# A nanobody against the helical surface of FliS

The surface this nanobody covered on FliS, a flagellar secretion chaperone from Ligilactobacillus, was a helical patch of leucine, methionine and aromatic side chains, bordered by polar and charged residues. All structures and outcomes here were computed rather than measured, and real binding may differ.

Target sequence: MVYGYGPKAGKADYLKTQVLSASPAKLTSMLFDGAIKSIKLAQIAIEQHEIEKAHNNIMNAENIIYELANSVDTKVEGELPGQLLSLYDFMNSQLQEANIKKDKQKLDRVLDMLTTLSNSWKKIAE

Starting nanobody: AVQLQASGGGFVQPGGSLRLSCAASGFTFSKYGMGWFRQAPGKEREFVSYIWPLFSVAYYEDSVKGRFTISRDNSKNTVYLQMNSLRAEDTATYYCAALKGSKPSESEGDFDYWGQGTQVTVSS

Co-folded model of the target and the binder:
């Protein structure tokens, strides 16, 4: 039995292991928070006319939403997996259009959707 | 038989509020996204808002965002539209509609079922 045994293992290594083993709901909530942060940074960059920063932050939000979509368990019975995949697909479509046009209103739309989902996932994680 | 019963319309002064309700029957409500559309005299029916079946995630036509709030109560098979800060240009017949599945739409032609509508009149 070697699990959890390691007389010289640092506290940082243990905490890293705890984060990697976080529940699916907690991991999902962390991804939502990351996407939300990236969208807010993109909005600031648009206001400051920093087009490359806006692009990079929108792309980062899209990549996080791809990760969220890849984490959906399609074997779960019922309508929930399909609804969630369709919602993520819609969000990424809106982000792609927002990036082309630097459209803060479409970014706000996605930000509202992510905030709603993040709140739902935080309740599950409790 | 499928029914969508919209209610709550009426006369209101500019700046006022109304709450519309749409009671659904004859289908599994939790499998349907719900939308509100409106049609002013002499105009095409236009999208107002959409709400997903299970997550209560919603989005709005730009001119109503911040003033209108769509919500649903799956235990009552009812969708609502809270309309605040009403303006004369909000005068229209408001229709609720149901769309099976999880892919949203702003196109009236994609919706499966329609209510009869309720009149909202905003006038001095």
């Amino acid at each position: 039995m070697v699990y959890g045994y390691g007389p010289k293992a640092g506290k940082a290594d243990y905490l890293k292991t705890q984060v990697l083993s976080a529940s699916p709901a907690k991991l999902t909530s962390m991804l939502f928070d990351g996407a939300i942060k990236s969208i807010k940074l993109a909005q600031i960059a648009i206001e400051q006319h920093e087009i490359e920063k806006a692009h990079n932050n929108i792309m980062n939000a899209e990549n996080i939403i791809y990760e969220l979509a890849n984490s959906v368990d399609t074997k779960v019975e019922g309508e929930l997996p399909g609804q969630l995949l369709s919602l993520y697909d819609f969000m990424n479509s809106q982000l792609q259009e927002a990036n082309i046009k630097k459209d803060k209103q479409k970014l706000d739309r996605v930000l509202d959707m992510l905030t709603t989902l993040s709140n739902s996932w935080k309740k599950i994680a409790e | 038989a499928v029914q969508l019963q919209a209610s709550g319309g009426g006369f209101v002064q500019p700046g006022g509020s109304l709450r519309l309700s749409c009671a659904a029957s004859g289908f599994t409500f939790s499998k349907y996204g719900m939308g509100w559309f409106r049609q002013a005299p002499g105009k095409e029916r236009e999208f107002v808002s959409y709400i997903w079946p299970l997550f209560s995630v919603a989005y709005y036509e730009d001119s109503v965002k911040g003033r209108f709030t769509i919500s649903r109560d799956n235990s009552k098979n009812t969708v609502y539209l809270q309309m605040n800060s009403l303006r004369a240009e909000d005068t229209a017949t408001y229709y609720c509609a149901a769309l099976k599945g999880s892919k949203p739409s702003e196109s009236e032609g994609d919706f499966d079922y329609w209510g009869q509508g309720t009149q909202v009149t905003v006038s001095s």

Numbering runs sequentially along each chain, without an antibody scheme. Each mutant was made from the best design so far, called the template, and compared with it.

## CDR3 and the CDR2 aromatics

When S102Y went into the binder, predicted affinity fell. The CDR3 serine had rested against target Q83 and hydrogen-bonded to target S86 and the G82 backbone. The mutant could not be placed reliably, perhaps because a ring was too bulky so near the helix.

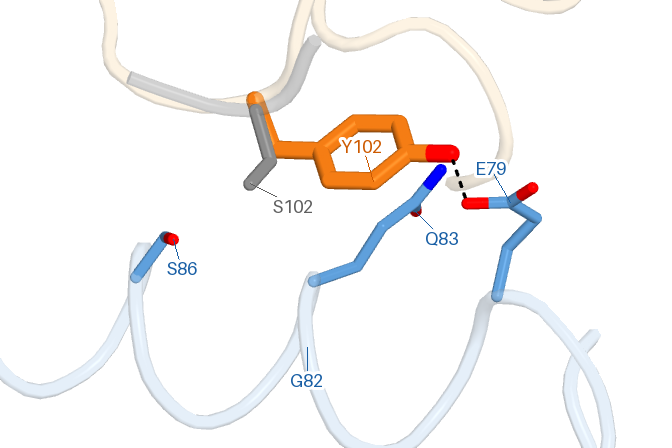
S102Y near target E79, G82, Q83 and S86, with the old side chain gray, the new one orange and target residues blue. Only one of the repeated predictions is pictured each time, with dashes for its possible hydrogen bonds; a bond that most other predictions lack is treated as absent in the text.

W52F with Y59E amounted to a downgrade in predicted binding. Both original CDR2 rings had lain against target F90 and M113, and no dependable pose remained. A smaller ring and a carboxylate may have covered that nonpolar surface poorly.

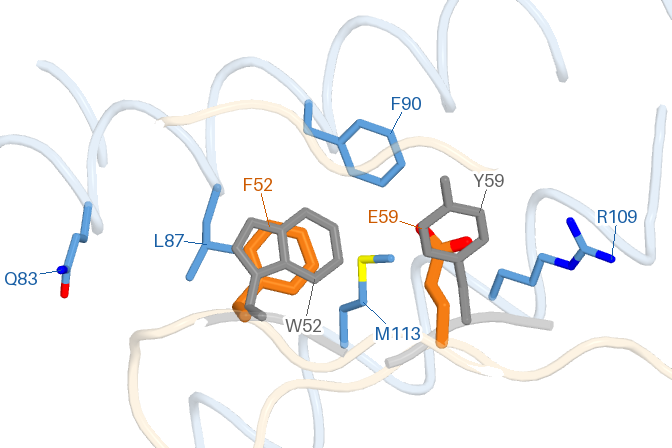
W52F and Y59E beside target Q83, L87, F90, R109 and M113.

With E106D in CDR3, the binder was expected to bind worse, and its placement became uncertain. The glutamate had only grazed target R109, so the contacts explained little, though aspartate has less reach toward that positive charge.

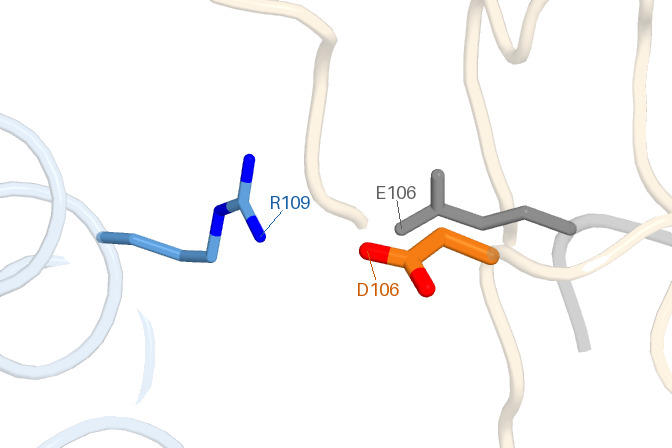
E106D beside target R109.

Swapped into the template, S102G and K103S boosted modelled binding, and both were carried forward. Binder G102 kept a backbone hydrogen bond to target S86. Where the lysine had merely brushed that residue, S103 hydrogen-bonded to its side chain and backbone and met target F90. Binder Y59 also gained a hydrogen bond to target Q94. Together, the smaller residues probably let CDR3 settle closer.

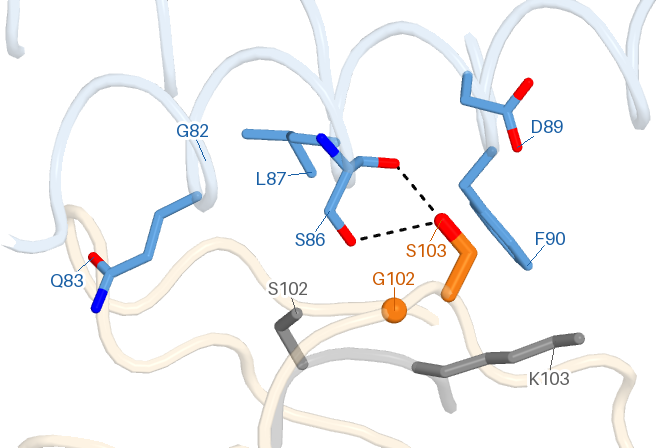
S102G and K103S with target G82, Q83, S86, L87, D89 and F90.

When P53W and G102L were introduced, predicted affinity fell sharply and no reliable pose emerged. Binder P53 had leaned on target Q83, with G102 beside target S86. Large side chains may have crowded this helix.

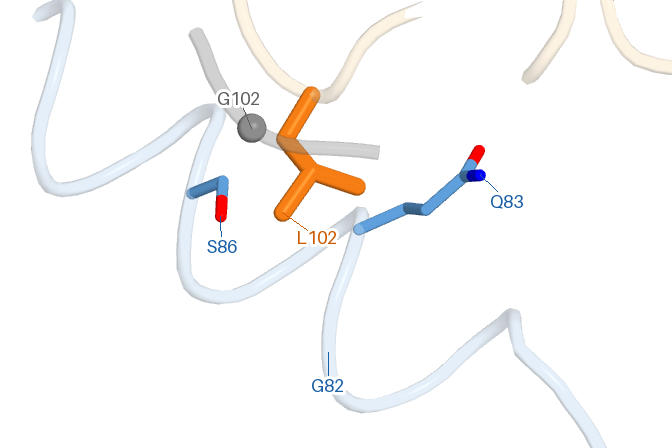
G102L beside target G82, Q83 and S86.

## The hydrophobic centre and its rim

L54G, F55Y, A58P and Y59R together were a large downgrade in computed binding, leaving the pose unresolved. Binder L54 had covered target L80, Q83 and L84, while F55 had reached target L117 and I124. Lost nonpolar contact, a proline-constrained backbone or the loss of Y59's hydrogen bonds could each have contributed.

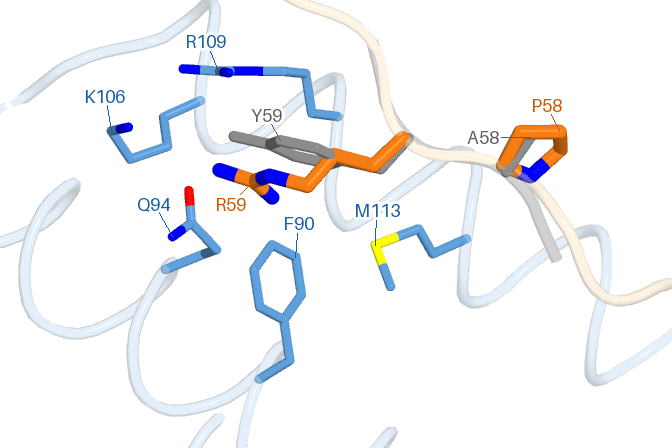
Y59R and A58P laid onto the template's pose, with target F90, Q94, K106, R109 and M113.

With F55Y, V57I, Y59N and S103V in place, the binder was predicted to bind far worse and had no convincing pose. Valine lacked the hydroxyl that binder S103 had offered target S86, and asparagine lacked the ring Y59 had laid on target F90. The subtler edits, both facing target L117, could not be judged separately.

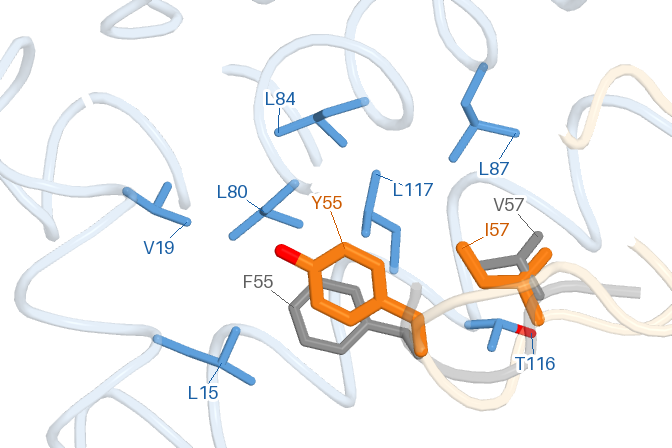
F55Y and V57I among target L15, V19, L80, L84, L87, T116 and L117.

Introduced into the template, W52V, Y59W, G102H and E106W severely impaired predicted binding. They altered both CDR2 rings over target F90 and M113 and added bulk near target S86 and R109. Without a trustworthy pose, the cause stayed open.

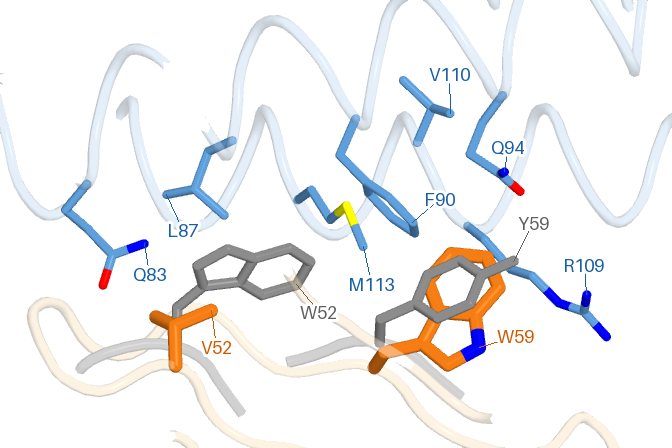
Y59W and W52V with target Q83, L87, F90, Q94, R109, V110 and M113.

When the binder took W52Y, V57Y, Y59F and P104A, computed affinity dropped steeply and the pose became unreliable. Phenylalanine lacked Y59's hydroxyl, the likely partner for target Q94 and R109. A tyrosine may also have overfilled binder V57's place against target L87, M113 and L117.

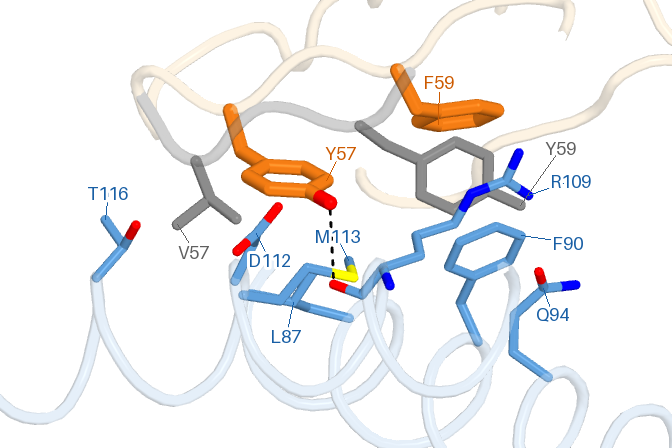
V57Y and Y59F with target L87, F90, Q94, R109, D112, M113 and T116.

K31S, W52A, A58T and F111Y made a large upgrade in predicted binding, and this mutant became the template. In CDR1, S31 replaced the lysine's salt bridge to target E79 with a hydrogen bond. Binder A52 only skimmed target L87, giving up the tryptophan's packing, while P104 gained contact with target M113. Binder T58 remained marginal, Y111 made no lasting contact, and G102 lost its hydrogen bond to target S86. Removing the tryptophan may have made room for CDR3, but no edit was isolated and the contacts did not fully explain the gain.

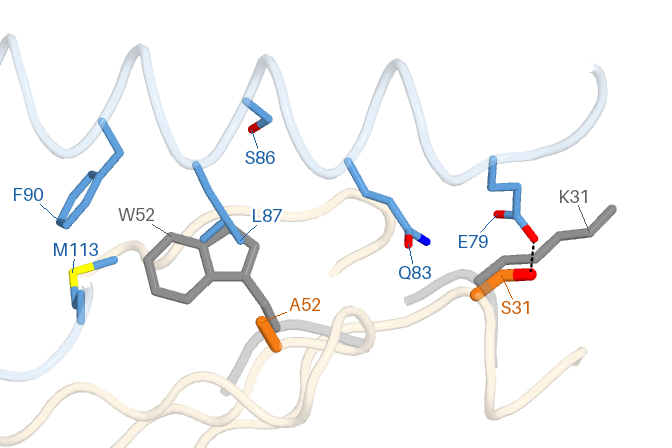
W52A and K31S with target E79, Q83, S86, L87, F90 and M113.

## CDR3 against target S86 and F90

With T58E, G102P, S103G and S107N, the binder was expected to bind far worse. Binder G103 lost the serine's hydrogen bond to target S86 and its contact with F90, while binder P104 traded target M113 for L87. Binder positions 58 and 107 stayed peripheral, so the missing hydroxyl or the rigid proline seemed likelier causes.

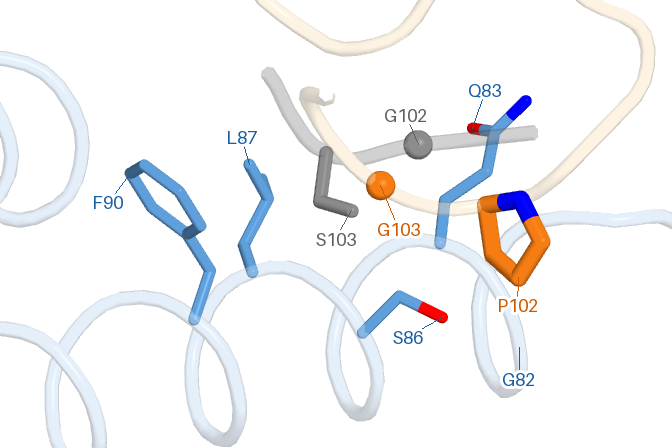
S103G and G102P beside target G82, Q83, S86, L87 and F90.

Swapped in alone, P104F greatly impaired modelled binding, with no credible pose. The proline had fitted against target F90 and M113. Phenylalanine is also nonpolar, so the site probably depended on proline's compact shape or its restraint of the loop.

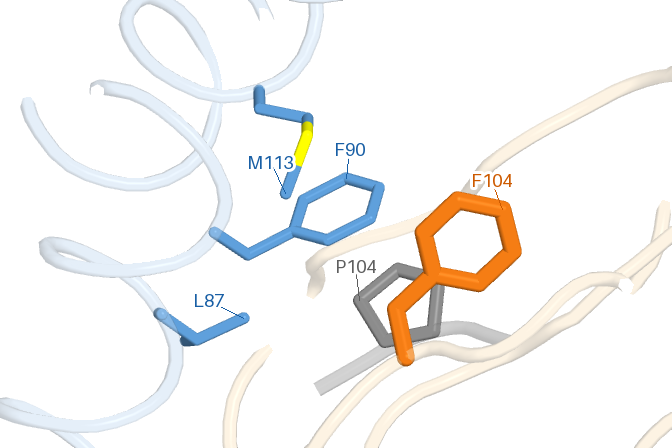
P104F laid onto the template's pose, with target L87, F90 and M113.

## The leucine patch and the neighbouring loop

When F55W and V57L went in, predicted affinity fell. Binder L57 kept the valine's partners, and W55 still met target L117, S120 and I124 but no longer W121. The larger side chains reached no new residues and may have fitted less comfortably.

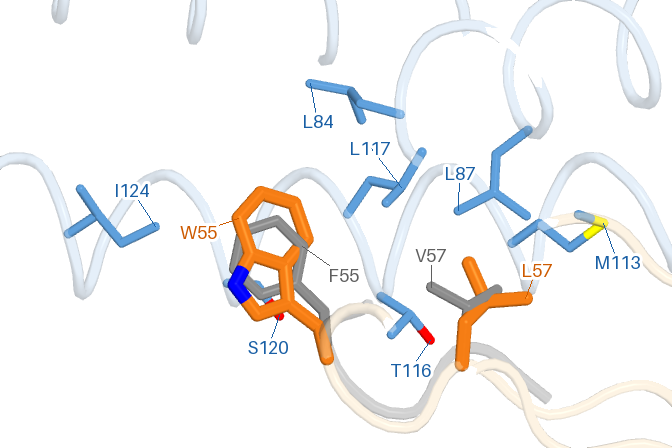
F55W and V57L among target L84, L87, M113, T116, L117, S120 and I124.

G101R was an upgrade in computed binding and joined the template. The glycine had made no stable contact, and the arginine only brushed target S86, but binder S103 gained packing against target L87. The benefit may have come indirectly, through the shape of CDR3.

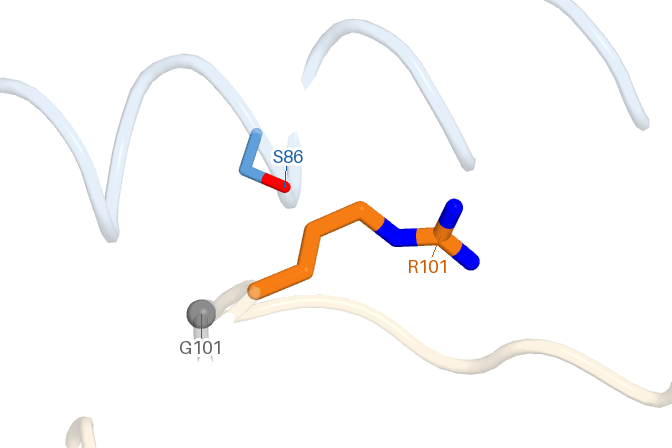
G101R beside target S86.

With L54S, S56G, G102P and S103A in place, predicted binding was far worse and the binder could not be positioned with confidence. Serine was probably a poor substitute for binder L54 against target L80, L84 and L87, and alanine removed the hydroxyl facing target S86. The glycine and proline may also have disturbed their loops.

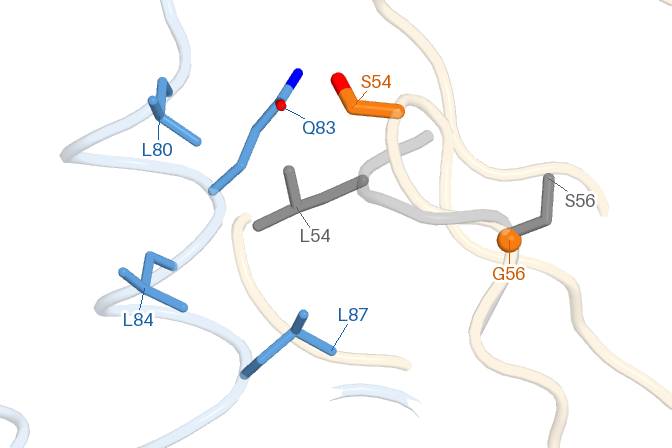
L54S and S56G laid onto the template's pose, with target L80, Q83, L84 and L87.

Placed in the template, L54Y impaired predicted binding. The tyrosine kept target L80 and Q83 but lost L84 and L87, and binder S31 exchanged its hydrogen bond to target E79 for a backbone bond to Q83. A branched aliphatic side chain apparently fitted among these leucines better than a flat ring.

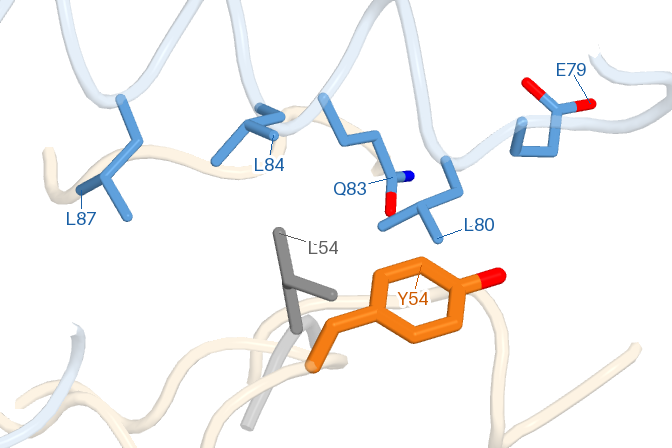
L54Y with target E79, L80, Q83, L84 and L87.

Y59K with P104F was a large downgrade in expected binding and gave no settled pose. Lysine removed a ring that had covered target F90, along with the hydroxyl near target Q94 and R109. P104F had been very costly alone, so the lysine's share was unknown.

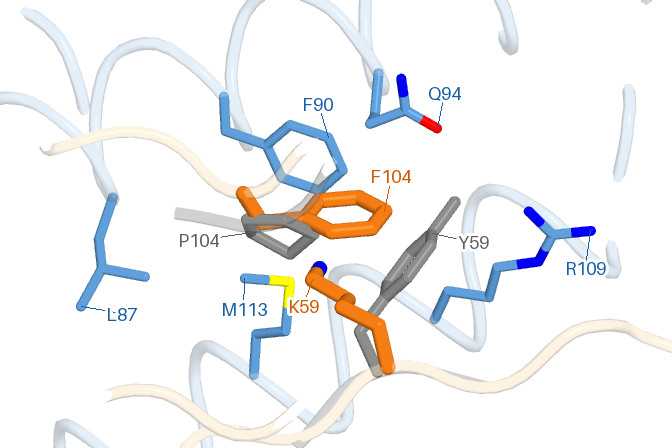
Y59K and P104F laid onto the template's pose, with target L87, F90, Q94, R109 and M113.

## The whole interface

The best design carried K31S, W52A, A58T, G101R, S102G, K103S and F111Y. It was predicted to bind far better than the start, with a confidently modelled interface.

Final nanobody: AVQLQASGGGFVQPGGSLRLSCAASGFTFSSYGMGWFRQAPGKEREFVSYIAPLFSVTYYEDSVKGRFTISRDNSKNTVYLQMNSLRAEDTATYYCAALKRGSPSESEGDYDYWGQGTQVTVSS

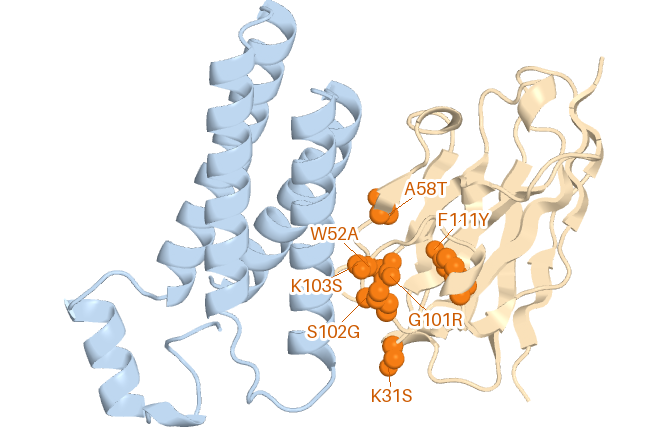
The final complex, with the target pale blue, the binder pale orange and side chains that differ from the start as orange spheres.

The predictions favored a nonpolar CDR2 core: binder L54 on target L80, L84 and L87, F55 on target L117 and I124, and V57 on target L87, M113 and L117. Binder Y59 joined packing on target F90 to hydrogen bonds with Q94 and R109. Every mutant replacing it fared worse, though always alongside other edits. In CDR3, the favored pattern was glycine at 102, a serine hydroxyl at 103 for target S86, and proline at 104 against target F90 and M113.

Around that core, the model paired complementary polar groups: binder S31 and K100 with target E79, binder D62 and E106 with target R109, and binder K65 with target D108 and D112. Binder position 52 needed no large ring, at least with its accompanying edits. The predictions argued most directly against tyrosine at binder 54 or 102, phenylalanine at 104 and a shorter acid at 106, and they also disfavored enlarging 55 and 57 together.